Scientist: A helical glutamate, exposed beside a strand, marks the site on our target, the protein with UniProt accession O13800.

The target sequence is: MNQVTQFSGNSANLMLYWILKSYYSRFDRIMWIDTLGTFNPAALPLPCLEKTMLVRSFDAQGLKDAVDELESNLKSSEDQAYALCIDSFSNPIGLLMAQGNISFAHAFMMTLGRKCRILTRKFRLAVYLSTSLVYIKQLHLSKPALGNSWPFCLDHSYILEDQQHNKCLVHCNQSRKDLLGCSQLFLLLKGSFTHEYLTIDFYNGTPVSVSSKLHVSPSLYHSSTLNSPS

The starting binder, a nanobody, is: DVQLVESGGGLVQPGGSLRLSCAASGRTFSSYAVGWFRQAPGKEREFIGAITSSGSTEYYALSEYGRFTISRDNSKNTLYLQMNSLRPEDTAVYYCAARYGSRAIWYEDYDYWGQGTLVTVSS

Computed backbone of the complex, before any changes:
């Protein structure tokens, strides 16, 4: 719950919807920052929408302003739980970089990322964000956008690889194993803390949980031990 | 100072549409963040949506998203609320509000308020 989690790829926003659809009852308030104009309210149940504030912003300053307003509203955090969803974080940062001052854009990005992480430690706040992938031609692979310093702002990072037949493979890119909060996302990403994969099927743009065990055998044996150490 | 006047309210049937306007009189409307609120009989005033001074960022209470759209035209000093698929529970007095600065907020911490315009949704 008190963590910053990134999902990267063309289908990354579907994980944000799936998390909220599955867990909105655990949050008292939700903020969704839509930087692409693609938010789909039909993807969420009405009780989830009723506790959600939508922010539509197409530039980096608007993204920062929304996070600043969330901070102003985080009161008595030990009694209330909040979720912040950002779809996508990389788009407004990429637009800022394209304006030619990459040093400023990088500093802006890192300042905002550090703020999100500090807020998750100070308050009962979960942050979920989506980013694009960038292709690295020398390595013939795609990596999450935003460069080498950005992962220091994250607790978890997952890459979604689109497959044929509306399937998506979720690969764990980064996880801080010393954080017990990993177990709270375990049911969604079971078996993906290493190089193992969890296959997620999509129906009409909505992730549906299919057997997590098709290509991931170790999650079968002791996942309950990770989820309930008391 | 800025003075705000809402217009476009009236009686509409369920499923209908209405476009509210908020005309601002003042030298620099573009220096204000603006928002829409409503108050139904016997209820507290509630936030609908807001938009930053530049128009680059919009805020919505999500129970209304997809039906209501906020916009502004700084050349005409006007804020708009497009309301579609209206339901009887949308019956309320609708208020526009303005706050000096670029930041929109979703609370009632706005400096200037219009008198309101009544919207009635009834068959």
């Amino acid at each position: 719950m008190n963590q910053v989690t990134q999902f990267s790829g063309n289908s990354a926003n579907l994980m944000l919807y799936w998390i909220l659809k599955s867990y909105y009852s655990r949050f008292d308030r939700i903020m969704w920052i839509d930087t692409l104009g693609t938010f789909n309210p039909a993807a969420l149940p009405l009780p989830c929408l009723e506790k959600t504030m939508l922010v539509r912003s197409f530039d980096a300053q608007g993204l920062k302003d929304a996070v600043d307003e969330l901070e102003s509203n985080l009161k008595s955090s030990e009694d209330q739980a909040y979720a912040l969803c950002i779809d996508s974080f990389s788009n407004p940062i990429g637009l800022l970089m394209a304006q030619g001052n990459i040093s400023f854009a990088h500093a802006f990005m890192m300042t905002l990322g550090r703020k999100c992480r500090i807020l998750t430690r100070k308050f009962r706040l979960a942050v979920y964000l989506s980013t694009s992938l960038v292709y690295i031609k020398q390595l013939h692979l795609s990596k999450p956008a935003l460069g080498n310093s950005w992962p220091f702002c994250l607790d978890h990072s997952y890459i979604l690889e689109d497959q044929q037949h509306n399937k998506c493979l979720v690969h764990c890119n980064q996880s801080r194993k010393d954080l017990l909060g990993c177990s709270q996302l375990f049911l969604l990403l079971k078996g993906s803390f290493t190089h193992e994969y969890l296959t997620i099927d999509f129906y009409n743009g909505t992730p549906v949980s299919v057997s997590s065990k098709l290509h991931v055998s170790p999650s079968l044996y002791h996942s309950s031990t990770l989820n309930s150490p008391s | 100072d800025v003075q705000l006047v809402e217009s476009g309210g009236g009686l509409v049937q369920p499923g209908g549409s209405l476009r509210l306007s908020c005309a601002a009189s003042g030298r620099t409307f573009s220096s204000y963040a603006v928002g829409w609120f409503r108050q139904a009989p016997g209820k507290e005033r509630e936030f609908i949506g807001a938009i930053t001074s530049s128009g680059s960022t919009e805020y919505y209470a999500l129970s209304e998203y997809g039906r209501f759209t906020i916009s502004r035209d700084n050349s005409k000093n006007t804020l708009y609320l497009q309301m579609n698929s209206l339901r009887p529970e949308d019956t309320a007095v609708y208020y526009c509000a303005a706050r000096y600065g670029s930041r929109a907020i979703w609370y009632e911490d706005y400096d200037y308020w219009g008198q309101g315009t009544l919207v009635t949704v009834s068959s």

Colleague: All structures and outcomes here are computed, with no experiments behind them. Numbering runs sequentially along each chain, without an antibody scheme. Initially, binder Glu58, Tyr60 and Leu62 pair backbones with the target strand, while CDR3 meets that glutamate, Glu69.

Scientist: Binder Ser54 has no steady contact, and Trp106 rests against target Met31, Met53, Glu69 and Asn73. Do Ser54Arg and Trp106Phe strengthen binding?

Colleague: No, predicted binding stays about the same, so we keep the start. The arginine forms a salt bridge with target Asp59, while the smaller ring loses Asn73. These changes may offset each other.

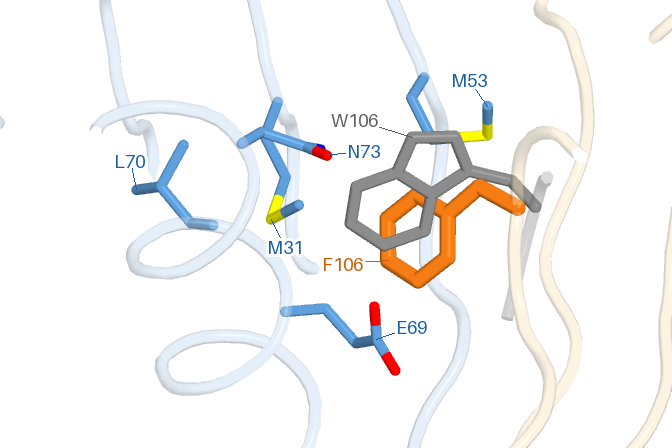
Trp106Phe near target Met31, Met53, Glu69 and Asn73, with the old side chain gray, the new one orange and target residues blue. The close-ups each come from a single predicted structure, whose polar contacts are dashed; the description keeps to bonds found in a majority of the models.

Scientist: Binder Glu58 pairs with target Arg56, Tyr59 touches target Met53 and Val55, and binder Arg103 and Ile105 meet Glu69. Do Glu58Tyr, Tyr59Leu, Arg103His and Ile105Arg leave binding intact?

Colleague: Yes, it is essentially untouched in the prediction, and the start remains. The backbone bond to Arg56 and a salt bridge to Glu69 disappear, perhaps balanced by new hydrogen bonds to target Asp65, Glu69 and Ser72.

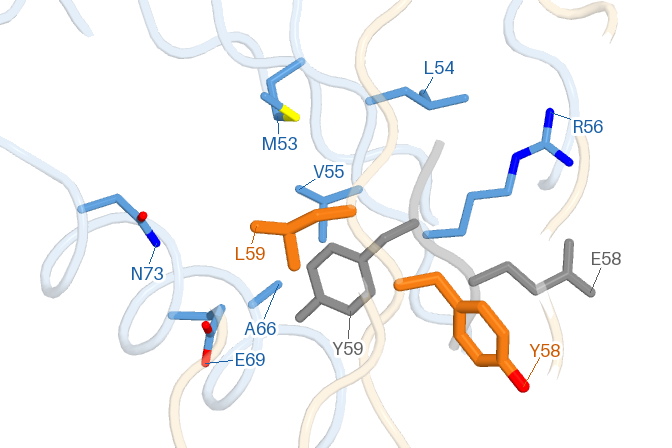
Tyr59Leu and Glu58Tyr near target Met53, Val55, Arg56 and Glu69.

Scientist: Binder Ser56 only grazes target residues 56 to 59. Would Ser56Asn, with Ser54Arg, Ile105Thr and Trp106Phe, be a gain or a loss?

Colleague: A predicted gain, making this the best design so far. Binder Asn56 hydrogen-bonds to target Asp59, and Thr105 to target Glu69. Donors plausibly suit these carboxylates, and the other two mutations did little as a pair, though no single mutation can claim the credit.

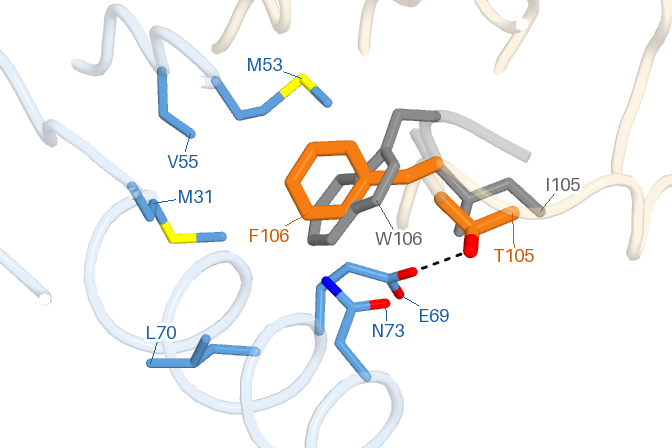
Trp106Phe and Ile105Thr near target Met31, Met53, Glu69 and Asn73.

Scientist: Binder Tyr59 now touches target Val55, Ala104 skims Glu69, and Leu62 nestles among target Phe39, Leu49, Thr52 and Leu54. Do Tyr59Phe, Leu62Val and Ala104Leu strengthen binding?

Colleague: No, modelled binding is about level, so they are set aside. The phenylalanine adds target Ala66 and Glu69, and the leucine lies against Glu69 and bonds to it through the backbone. The valine adds target Met53 but loses the backbone bond to Thr52, possibly cancelling those additions.

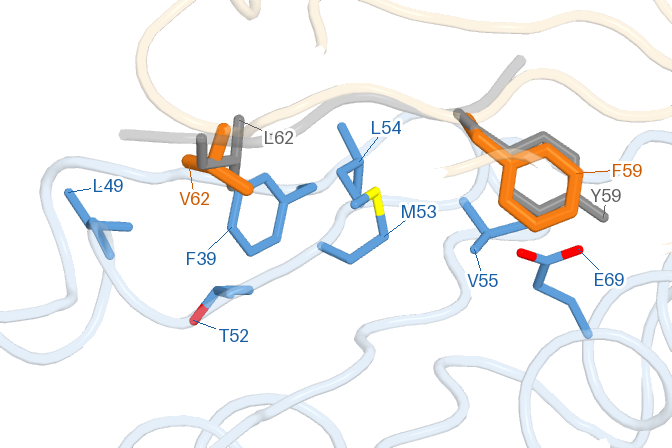
Leu62Val and Tyr59Phe near target Phe39, Leu49, Met53 and Val55.

Scientist: Binder Asn56 hydrogen-bonds to target Asp59. Does Asn56His alone leave binding intact?

Colleague: No, it probably impairs predicted binding, so asparagine stays. Histidine merely brushes the target and loses that bond, suggesting that its ring cannot place a donor where the amide does.

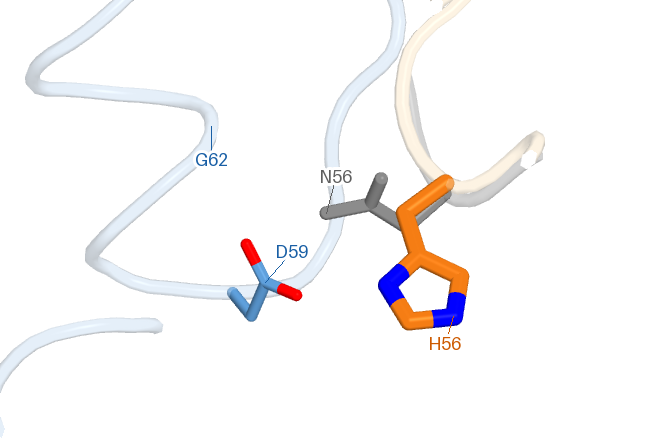
Asn56His near target Asp59 and Gly62.

Scientist: Binder Ala104 still only skims Glu69. Would Ala104Pro, with Tyr59Phe and Leu62Val along the strand, be a gain or a loss?

Colleague: A slight computed loss, so none is kept. The phenylalanine adds target Glu69 and the valine Met53, but the bond to target Thr52 is again missing. Proline hardly reaches Glu69 and has no backbone NH to offer it, which may matter.

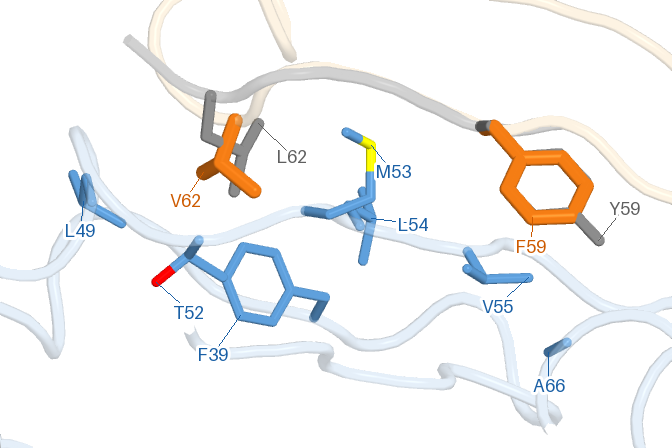
Leu62Val and Tyr59Phe near target Thr52, Leu54, Val55 and Ala66.

Scientist: Do Tyr59Phe and Leu62Val by themselves, at those same strand contacts, strengthen binding?

Colleague: No, expected binding stays about the same, and the pair is not adopted. The phenylalanine still meets target Val55, while the valine adds Met53 and here preserves the bond to target Thr52. Both the hydroxyl and the longer aliphatic side chain seem dispensable.

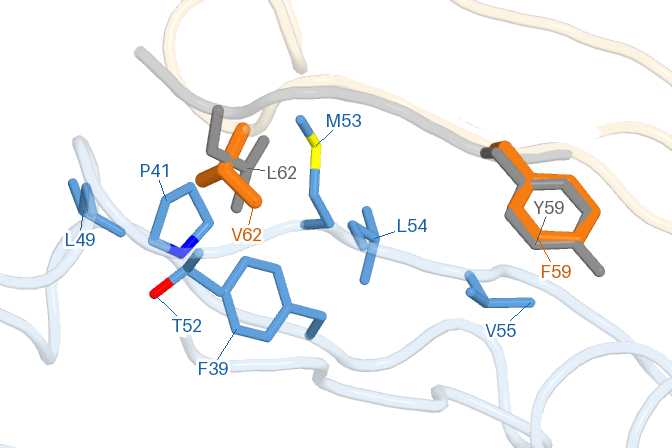
Leu62Val and Tyr59Phe near target Phe39, Pro41, Thr52 and Val55.

Scientist: In the best design so far, binder Tyr65 lacks a steady contact, and Phe106 touches target Met31, Met53, Glu69 and Asn73. Do Tyr65Phe and Phe106Tyr leave binding intact?

Colleague: Yes, and they slightly improve it in the prediction, so both carry forward. Binder Phe65 finds target Leu46 and Leu49, while Tyr106 retains only a glancing contact with Glu69. The nonpolar packing may help, as may a new backbone bond from binder Ala104 to Glu69.

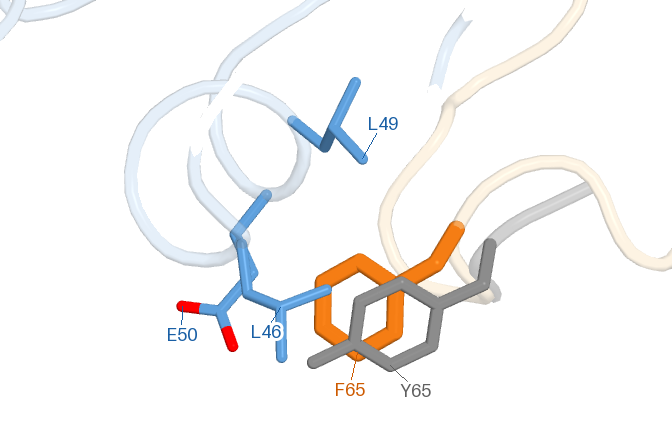
Tyr65Phe near target Leu46, Leu49 and Glu50.

Scientist: Binder Arg54 now forms a salt bridge with target Asp65, and Asn56 bonds to Asp59. Binder Ser102 grazes Asp65 and Glu69, and Ala104 has that backbone bond. Would Arg54Leu, Asn56Ile, Ser102Met and Ala104Asn be a gain or a loss?

Colleague: A large predicted loss, and they are discarded. The methionine reaches target Asp65 and the new asparagine bonds to Ser72, but both CDR2 polar links vanish, as does binder Arg103's salt bridge. Hydrophobic side chains probably make poor partners for these aspartates.

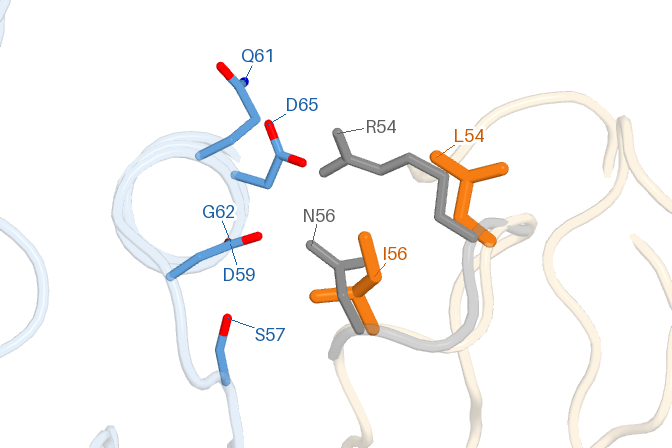
Asn56Ile and Arg54Leu near target Asp59, Gln61 and Asp65.

Scientist: Binder Asn56 and Glu58 hold target Asp59 and Arg56 respectively. Binder Arg103 and Thr105 bond to Glu69, which Tyr106 brushes. Do Asn56Tyr, Glu58Trp, Arg103Asp, Thr105Glu and Tyr106Thr strengthen binding?

Colleague: No, modelled binding gets far weaker, so none stays. Binder Asp103 and Glu105 bring negative charges close to Glu69, where repulsion is likely. The bond to target Asp59 and a salt bridge to Arg56 also go, so the blame may be shared.

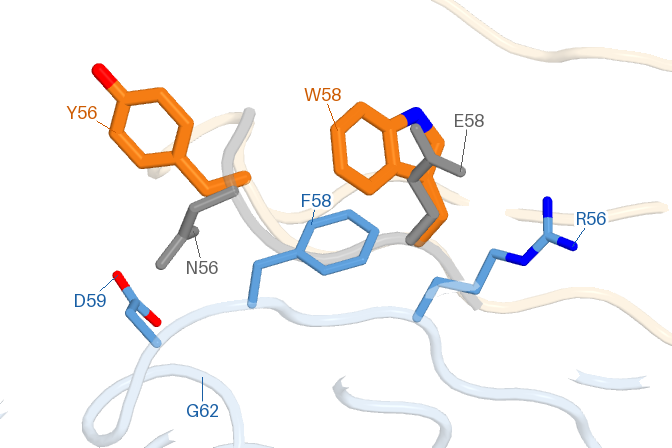
Glu58Trp and Asn56Tyr near target Arg56, Phe58 and Asp59.

Scientist: Binder Arg27 has no steady contact, Leu62 occupies its nonpolar patch, and Tyr59, Ala104 and Thr105 all meet Glu69. Do Arg27Phe, Tyr59Phe, Leu62Val, Ala104Leu and Thr105Met leave binding intact?

Colleague: Yes, with a slight predicted improvement, giving the best design so far. Binder Phe59, Val62 and Met105 gather around target Met53, Leu104 leans on Glu69, and Phe27 makes no steady contact. Binder Asn56 and Thr57 gain bonds to target Asp65. Together these may outweigh the polar links lost at Glu69.

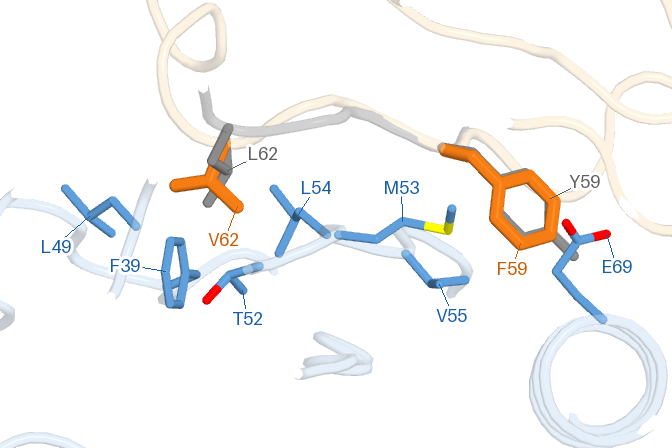
Leu62Val and Tyr59Phe near target Phe39, Met53, Val55 and Glu69.

Scientist: Binder Phe65 now lies against target Phe39 and Leu54, and Met105 against target Met53. Would Phe65Trp and Met105Leu be a gain or a loss?

Colleague: Neither one, by the prediction, so nothing changes. Tryptophan trades target Phe39 for Pro41 and Arg56, and leucine keeps Met53 while adding Glu69. Both positions appear to tolerate another hydrophobic shape.

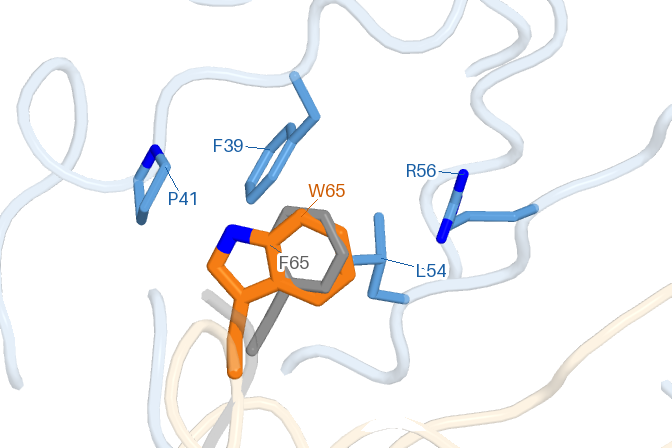
Phe65Trp near target Phe39, Pro41, Leu54 and Arg56.

Scientist: Binder Thr52 grazes target Asp65, and binder Thr57 and Tyr106 hydrogen-bond to target Asp65 and Arg29 respectively. Do Thr52Lys, Thr57Val and Tyr106Glu strengthen binding?

Colleague: No, computed binding stays about the same, and they are left out. Both hydrogen bonds go, but the lysine contacts target Asp65, the valine meets Ser57 and Gly62, and binder Arg54 gains a salt bridge to Asp59, which may compensate.

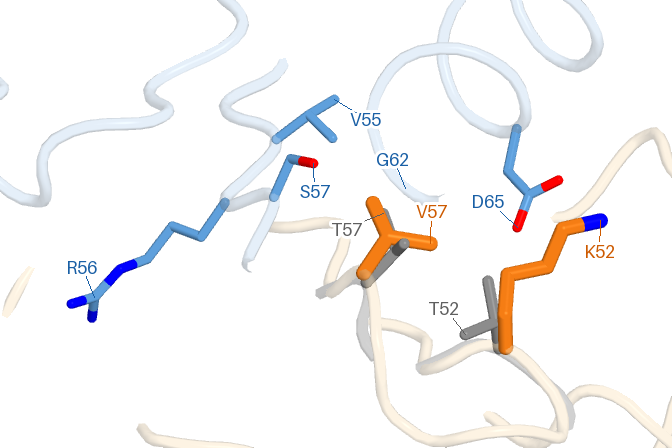
Thr57Val and Thr52Lys near target Ser57, Gly62 and Asp65.

Scientist: Binder Arg99 has no steady target partner, and Ser102 scarcely reaches target Glu69 and Ser72. Do Arg99Lys and Ser102Thr leave binding intact?

Colleague: Yes, and they improve predicted binding, so both are kept. Binder Thr102 settles against target Asp68 and Glu69 and hydrogen-bonds to Ser72, plausibly because threonine adds a methyl while keeping a hydroxyl. Lys99 makes no steady contact, but an indirect contribution cannot be excluded.

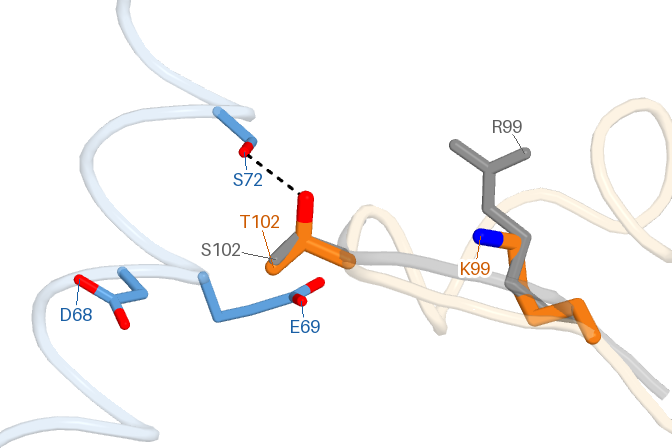
Ser102Thr and Arg99Lys near target Asp68, Glu69 and Ser72.

Scientist: Binder Arg54 touches target Gln61, Phe65 covers target Phe39, Leu54 and Arg56, and Tyr106 bonds to target Arg29. Would Arg54Lys, Phe65Tyr and Tyr106Phe be a gain or a loss?

Colleague: A modelled loss, so they are dropped. The new tyrosine keeps the same neighbours, but the lysine has no steady partner, and Phe106 exchanges the Arg29 bond for contact with target Asn73. Binder Asn56 also loses bonds to Ser57 and Asp65, though it gains one to target Phe58. The lost polar links may be responsible.

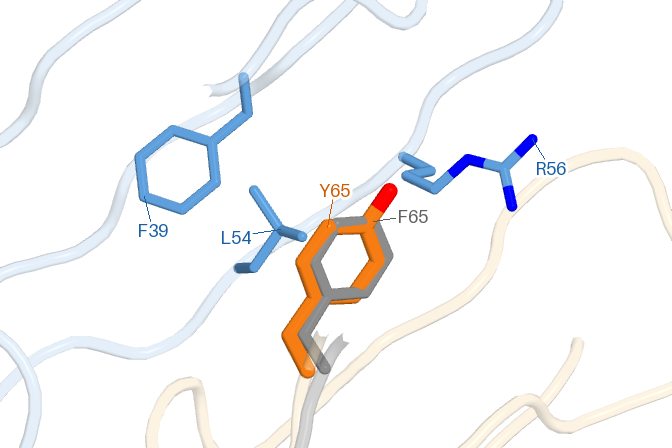
Phe65Tyr near target Phe39, Leu54 and Arg56.

Scientist: Binder Thr57 touches target Ser57 and Gly62 and bonds to Asp65, while Met105 rests on target Arg29 and Met53. Do Thr57Lys and Met105Glu strengthen binding?

Colleague: No, predicted binding gets far weaker, and neither is kept. New salt bridges form, from the lysine to target Asp59 and the glutamate to Arg29, so the contacts explain this only partly. Binder positions 56 and 57 both lose their bonds to Asp65, and an extra acid near Glu69 may be costly.

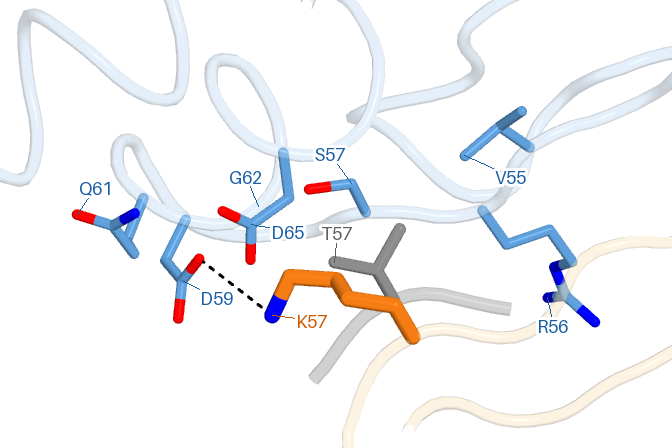
Thr57Lys near target Ser57, Asp59, Gly62 and Asp65.

Scientist: Which design is best overall?

Colleague: The one completed by Arg99Lys and Ser102Thr. It also carries Arg27Phe, Ser54Arg, Ser56Asn, Tyr59Phe, Leu62Val, Tyr65Phe, Ala104Leu, Ile105Met and Trp106Tyr. Its predicted binding is far better than the start's, with a confidently modelled interface.

Its sequence is: DVQLVESGGGLVQPGGSLRLSCAASGFTFSSYAVGWFRQAPGKEREFIGAITSRGNTEFYAVSEFGRFTISRDNSKNTLYLQMNSLRPEDTAVYYCAAKYGTRLMYYEDYDYWGQGTLVTVSS

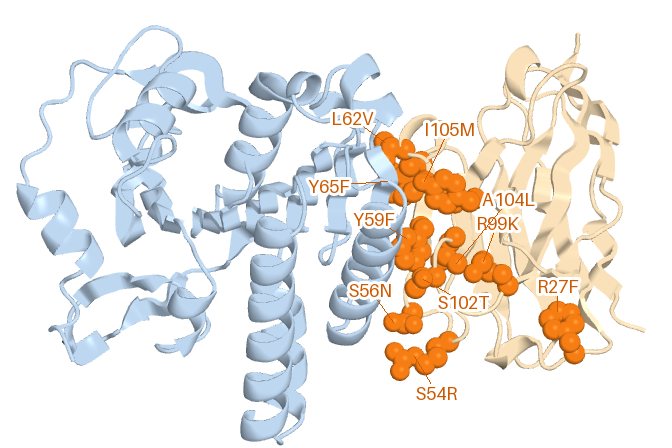
The final complex, with the target pale blue, the binder pale orange and side chains that differ from the start as orange spheres.

Scientist: What does this target want from a binder?

Colleague: The predictions favor backbone pairing from binder positions 58, 60 and 62 to target Arg56, Leu54 and Thr52. Around it they favor nonpolar packing: valine or leucine at binder 62 and an aromatic at 65 near target Phe39 and Leu54, with a ring at binder 59 and methionine or leucine at 105 over target Met53.

Toward the acidic surface they favor compact hydrogen-bond donors: binder Asn56 and Thr57 for target Asp59 and Asp65, binder Thr102 for target Ser72, and the CDR3 backbone at 103 and 104 for Glu69.

They argue against bulky or hydrophobic replacements for binder Asn56 and against acids at binder 103 and 105, although most of that evidence comes from combined mutations. An added salt bridge does not by itself promise better predicted binding.